The target is the FlgN protein from Desulfovibrionaceae, or possibly one domain of it.

Target sequence: MAETLNLLDQALDIGHEELQYLVAGEVDEASDAAERRGFLTTKALETKESVSLDQILDKLNKLKNLQGQLTSEAKKLHASLKSDIGRVKKENVRFKGYGSVVRGASLMPNRYINKVG

The site is largely helical. Acidic Asp13, Glu17, Glu29 and Asp32 lie alongside Gln20, Tyr21, Ala24 and Arg36, with Gly25 and Glu26 in a loop. The binder is an antibody Fv, numbered sequentially along each chain. Its residues are marked VH or VL, and unmarked residues are the target's.

Starting design: VH: EVQLQESGPSLVKPSQTLSLTCSVTGDSITMKAWSWIRKFPGNKLEYMGYINYLGITKYHPSLKSRISITRDTSKNQYYLQLNSVTTEDTATYYCASGAHHVWGAGTTVTVSS VL: DIVLTQSPATLSVTPGDSVSLSCRASQSLSKSMHWYQQKSHESPRLLIKYSTELHSGIPSRFSGSGSGTDFTLSINSVETEDFGMYFCQQYKPSGSTFGGGTKLEIK

Structure prediction before any mutation:
Amino acid sequence: MAETLNLLDQALDIGHEELQYLVAGEVDEASDAAERRGFLTTKALETKESVSLDQILDKLNKLKNLQGQLTSEAKKLHASLKSDIGRVKKENVRFKGYGSVVRGASLMPNRYINKVG
Amino acid sequence: EVQLQESGPSLVKPSQTLSLTCSVTGDSITMKAWSWIRKFPGNKLEYMGYINYLGITKYHPSLKSRISITRDTSKNQYYLQLNSVTTEDTATYYCASGAHHVWGAGTTVTVSS
Amino acid sequence: DIVLTQSPATLSVTPGDSVSLSCRASQSLSKSMHWYQQKSHESPRLLIKYSTELHSGIPSRFSGSGSGTDFTLSINSVETEDFGMYFCQQYKPSGSTFGGGTKLEIK
């Protein structure tokens, strides 16, 4: 297995776990997963090897679609935090940390976390 | 700190509905997902499902026809209903946070005539 | 469904021994495998996340390795407080699955 494709598969696996954490409202766990996804994606893009373009594009498209799902769930979570004033201050600080990690992990820079606030 | 405590009957007859309560202290149940997990004799763990911070549920496919998870935000409690139980549902039932980092102590339920 | 198979089911050791516990997945998980400890009458405790990362507050004698389908939890120089159940876990949108567990007991 080419190292690039293996690193992208790892990023996909962790990204799906990140999605579950967002659905669960587990912001710290989602931030940790996003950081790992970003590291793996960066490492894959820095790896020099001969790999089929079709296979790379397939995995990049899957990562792009996953990013859309992550953005959608993050918006729902942020809106819920905003509507619950009794918990907003503490969780909003943690959510801003997640937004910073996600922007570093994105294949295409995205400020979706800040826009939902 | 978040604490979870299960409560309910320790004995249920076959064909009846198993009903359990999880009482959550130290956090509001509207802040994250909450799950039910059970451990069978022989130590096999089974994830049953969750209710998330919006009240949306998702169930393991093997239980989908029999399981219901609900919550009461005013009591800070969430609940498990498992319909049409058999002796194969004998287990220790745990409530847990959605990421499974915090678990209750568990409650043992025996399904027997 | 992803099936996680743990072996051995029971491991009898003397304090000071070093041990390895195995978890095998029915599908590739890359590094998305997590390890828990459960002692008698206690709640489960997260030990290792993402196959190799030691969770905060866990002693360094615990370590994890593996990727894909084969994962190992290692305990270097077992201490008396380490006896109990160990299980592996994966976390998917369809729900978590857990291994059958390995009981670590005193010889």

Structures and binding effects alike are computed, not measured. Each mutant is made from, and compared with, the reference, meaning the best design so far.

Does VL K49N, which replaces a framework lysine salt-bridged to Asp32, weaken or strengthen predicted binding?

Result: It weakens it sharply. The mutant cannot be placed reliably on the target. Short, neutral asparagine may be a poor substitute beside an acid.

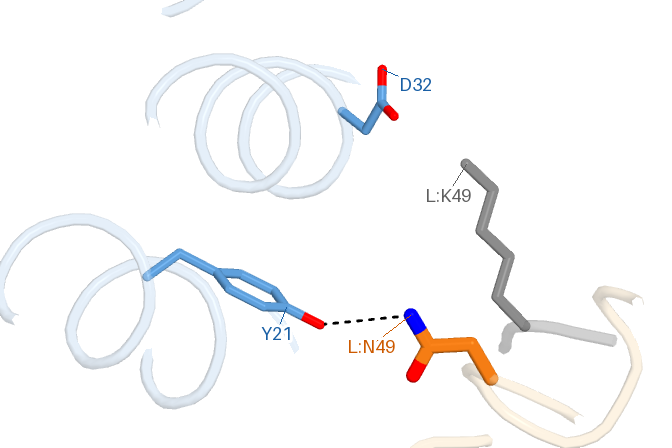
VL K49N near Tyr21 and Asp32, with the old side chain gray, the new one orange and target residues blue. Throughout, dashed lines are the polar contacts of just the one model drawn; the description keeps to bonds found in a majority of the models.

Should VL S32N, at a CDR-L1 serine grazing Asp13, Ile14 and Glu17, be considered a gain-of-binding mutation?

Result: No, the predicted loss is large. Again no dependable binding arrangement emerges, perhaps because the larger amide crowds the helix.

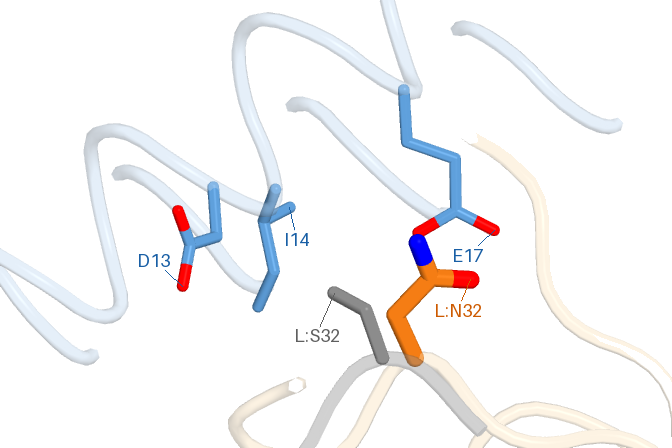
VL S32N near Asp13, Ile14 and Glu17.

Would you keep or drop VL P93Q, at a CDR-L3 proline whose backbone hydrogen-bonds to Gln20?

Result: Keep it; predicted binding improves, and it becomes the reference. The glutamine only brushes Gln20. The VH Gly98 and VH Ala99 backbones gain hydrogen bonds to Glu26, though VH Lys32 loses its salt bridge there. Removing proline's constraint may let the Fv settle differently.

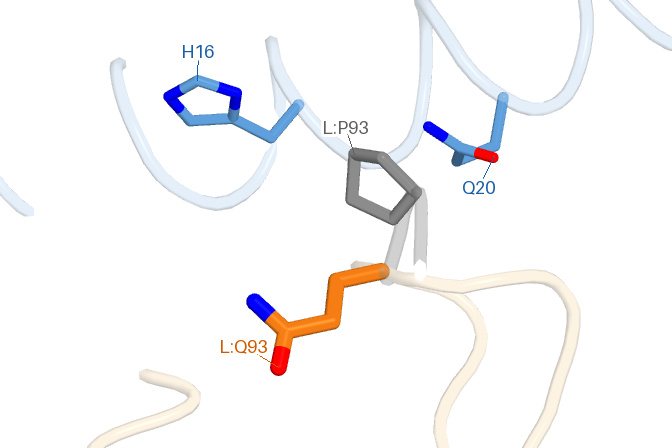
VL P93Q near His16 and Gln20.

What does VH M31R do to binding, given that this CDR-H1 methionine rests against Leu81, Asp84 and Glu91?

Result: It greatly strengthens predicted binding and is carried forward. The arginine makes only slight contact with Gly25, while VH Lys32 regains its Glu26 salt bridge and VL Lys49 loses its bridge to Asp32. The arginine's own contacts do not explain the gain.

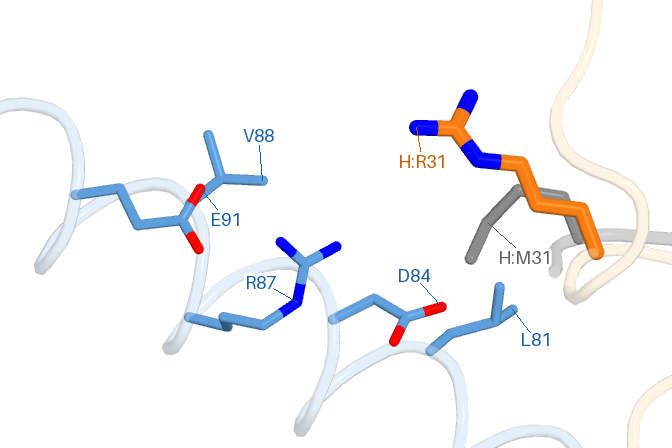
VH M31R near Leu81, Asp84, Arg87 and Glu91.

Does VL S30Y weaken or strengthen binding, when this CDR-L1 serine lies against Gln10 and hydrogen-bonds to Asp13?

Result: It weakens predicted binding considerably. Tyrosine reaches Asp9 with a hydrogen bond and keeps the backbone bond to Asp13, but the side-chain bond to Asp13 disappears. The ring may be too bulky here.

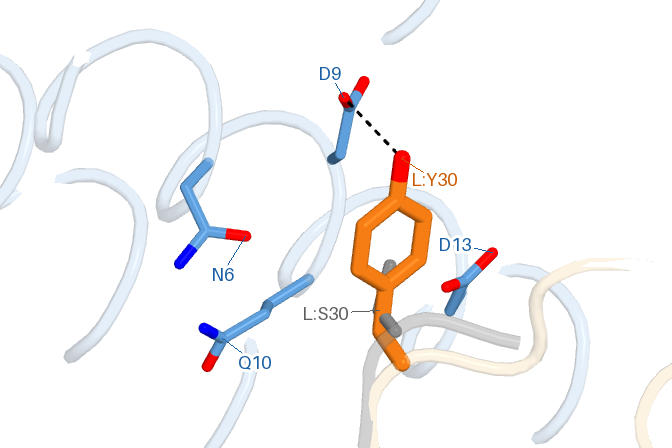
VL S30Y near Asp9, Gln10 and Asp13.

Is VH R31Y, replacing the arginine that skims Gly25, a gain-of-binding mutation?

Result: No, predicted binding falls steeply. Tyrosine lies against Leu81, Asp84 and Arg87 and hydrogen-bonds to Asp84, but the VH Lys32 bridge to Glu26 and a VL Ser32 hydrogen bond to Glu17 are lost. Its contacts may come at the expense of better ones.

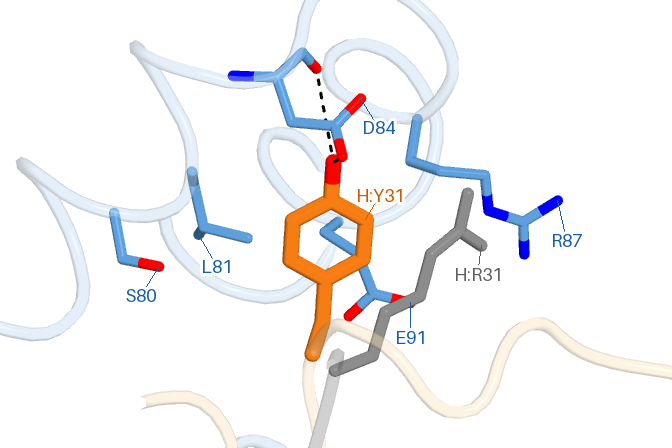
VH R31Y near Leu81, Asp84 and Arg87.

Would you keep or drop the combination of VH K32R, VH G98S and VL S30G? The original residues respectively salt-bridge Glu26, graze Glu26 and hydrogen-bond to Asp13.

Result: Either way; predicted binding hardly shifts, and the reference stays. VH Arg32 keeps the bridge but nears the like-charged Arg94. VH Ser98 hydrogen-bonds to Glu26, while VL Gly30 holds Asp13 by its backbone alone. Gains and losses may cancel.

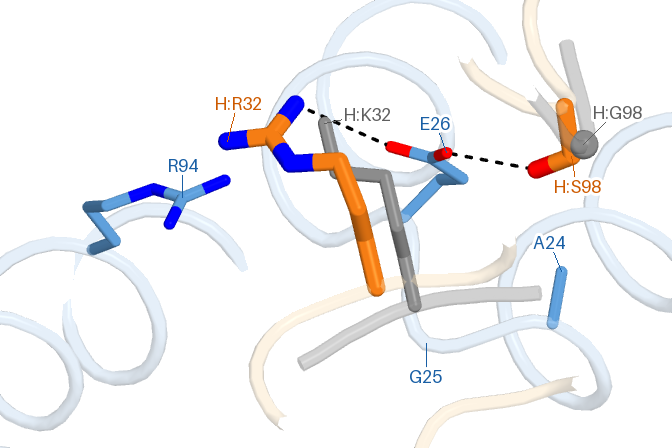
VH K32R and VH G98S near Glu26 and Arg94.

What does VL Y91F do to binding? This CDR-L3 tyrosine sits against Glu17, Gln20 and Tyr21, its backbone hydrogen-bonded to Gln20.

Result: It weakens predicted binding. Phenylalanine preserves all these contacts, so they leave the loss unexplained. A wholly nonpolar ring may sit less comfortably beside Glu17.

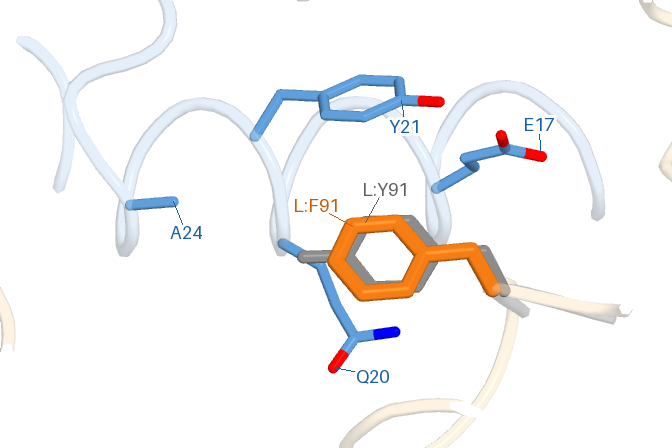
VL Y91F near Glu17, Gln20 and Tyr21.

Does VL G95L, at a CDR-L3 glycine whose backbone hydrogen-bonds to Gln20, weaken or strengthen binding?

Result: Predicted binding is much weaker. Leucine finds no lasting contact, and the VL Tyr91 backbone also lets go of Gln20. The loop probably needs a shape that glycine permits.

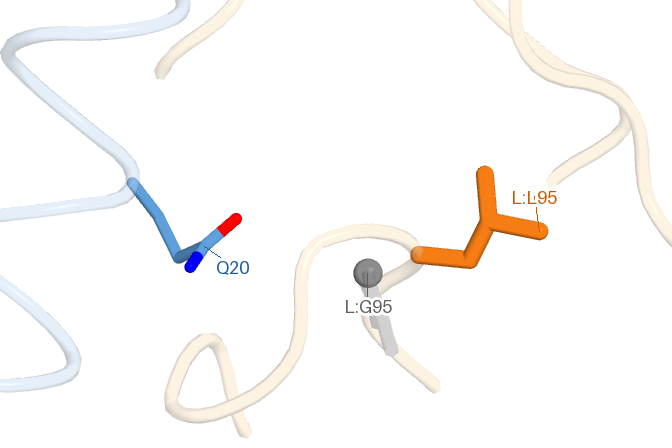
VL G95L near Gln20.

Should VL Y91K, exchanging the ring against Glu17, Gln20 and Tyr21 for lysine, count as a gain of binding?

Result: No, it brings a large predicted loss. Lysine hydrogen-bonds to Tyr21 but forms no salt bridge with Glu17, and both it and VL Gly95 lose their backbone bonds to Gln20. A poorly paired charge may unsettle the loop.

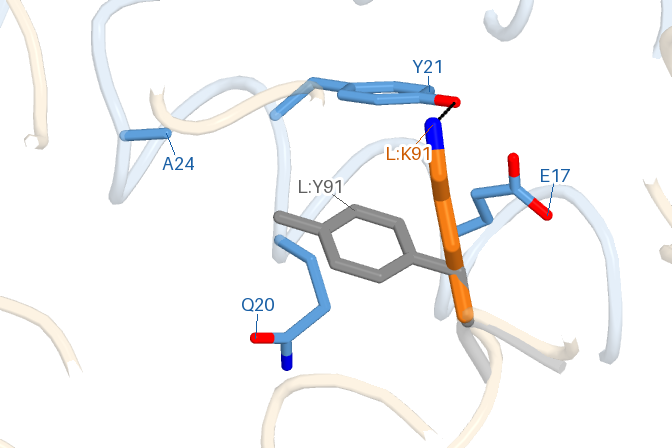
VL Y91K near Glu17, Gln20 and Tyr21.

Would you keep or drop VL S32G, at a serine that now hydrogen-bonds to Glu17?

Result: Drop it; predicted binding suffers badly. Glycine scarcely meets Glu17, and the VL Ser30 backbone bond to Asp13 goes too. Given the asparagine result, this position seems to need both small size and a hydroxyl.

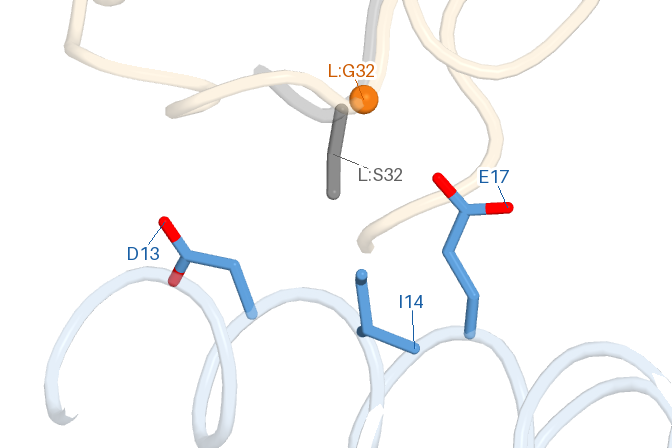
VL S32G near Asp13, Ile14 and Glu17.

What do VH T30S, VH H100L and VL Y91R together do to binding? Neither VH residue has a stable target contact, while the tyrosine meets Glu17, Gln20 and Tyr21.

Result: They greatly weaken predicted binding. VH Ser30 grazes Arg87, and VH Leu100 remains unengaged. VL Arg91 behaves like the lysine, bonding to Tyr21 as the backbone bonds to Gln20 vanish. That makes it a suspect, though this mutant cannot isolate it.

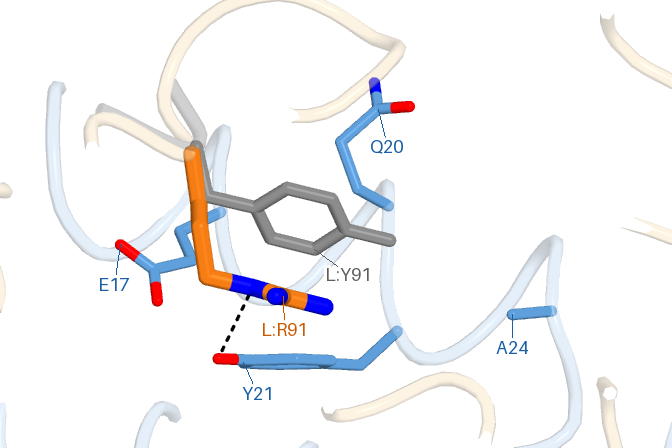
VL Y91R near Glu17, Gln20 and Tyr21.

Does VL E53A, removing a CDR-L2 salt bridge to Arg36, weaken or strengthen binding?

Result: It weakens predicted binding. Alanine hardly reaches Arg36, and a restored bridge from VL Lys49 to Asp32 apparently fails to compensate for the lost charge pair.

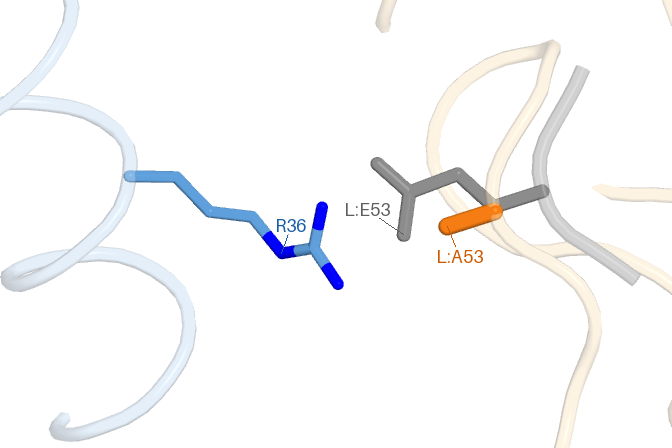
VL E53A near Arg36.

Is the combination of VH A33G, VH G98S and VL Y91M a gain-of-binding mutant? The alanine touches Ala24 and bonds with it backbone to backbone, the glycine grazes Glu26, and the tyrosine meets Glu17, Gln20 and Tyr21.

Result: Yes, it gains predicted binding and becomes the reference. VH Gly33 keeps the backbone bond, and VH Tyr50, Asn52 and Tyr53 close around Ala24. VH Ser98 hydrogen-bonds to Glu26. VL Met91 lies against Glu17 and Tyr21 and retains the backbone bond to Gln20. The fit may be snugger, but no single mutation can be credited.

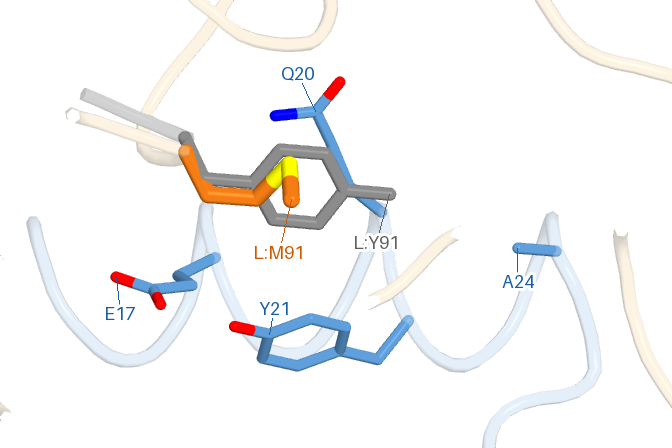
VL Y91M near Glu17, Gln20 and Tyr21.

Would you keep or drop VH G33K, at the glycine whose backbone pairs with Ala24?

Result: Drop it; predicted binding suffers severely. Lysine forms salt bridges with Glu29 and Asp32, but the Fv binds in a different pose. A long side chain probably cannot fit against Ala24.

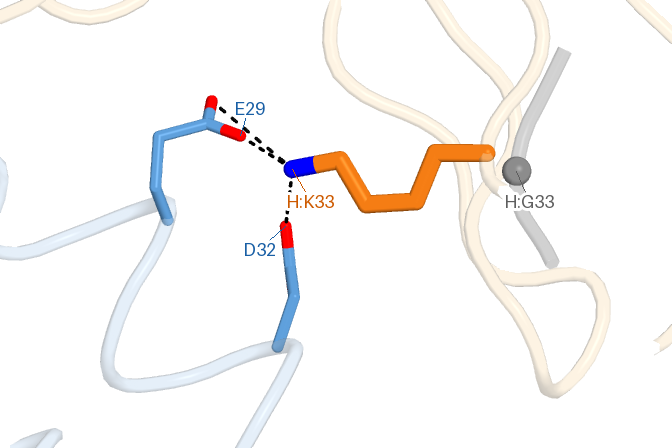
VH G33K near Glu29 and Asp32, with the old binder laid onto the new pose.

The best design overall carries VH M31R, A33G and G98S with VL Y91M and P93Q. It is predicted to bind far better than the start, with a confidently modelled interface. Here VH Arg31 salt-bridges Glu91, although Arg87 and Arg94 are close.

Final design: VH: EVQLQESGPSLVKPSQTLSLTCSVTGDSITRKGWSWIRKFPGNKLEYMGYINYLGITKYHPSLKSRISITRDTSKNQYYLQLNSVTTEDTATYYCASSAHHVWGAGTTVTVSS VL: DIVLTQSPATLSVTPGDSVSLSCRASQSLSKSMHWYQQKSHESPRLLIKYSTELHSGIPSRFSGSGSGTDFTLSINSVETEDFGMYFCQQMKQSGSTFGGGTKLEIK

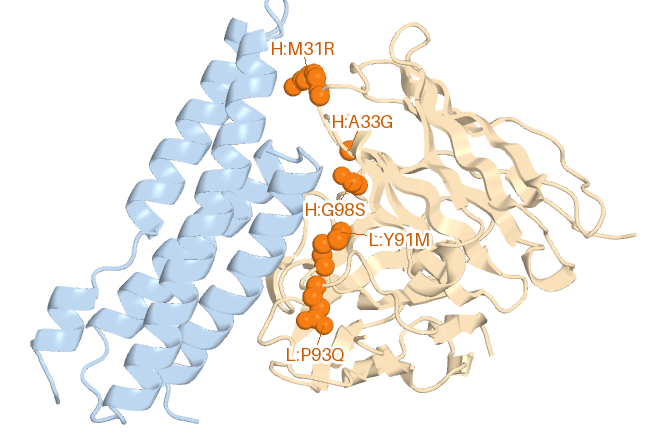
The whole final complex, with the target pale blue, the binder pale orange and side chains that differ from the start as orange spheres.

What does this target want from a binder? The predictions favor complementary charges: VL Lys49 near Asp32, VL Glu53 at Arg36, a basic residue at VH 32 for Glu26, and arginine over methionine or tyrosine at VH 31. They favor small residues where the fit appears tight: serines at VL 30 and VL 32 beside Asp13 and Glu17, glycine at VL 95 by Gln20, and glycine or alanine at VH 33 against Ala24.

Glutamine is preferred to proline at VL 93. VL 91 accommodates tyrosine or, in the winning combination, methionine, alongside a VH Ser98 that bonds to Glu26. The predictions disfavor phenylalanine or positive charge at VL 91, bulk at the small positions, and new contacts that cost the existing hold on Gln20, Ala24 or Glu26.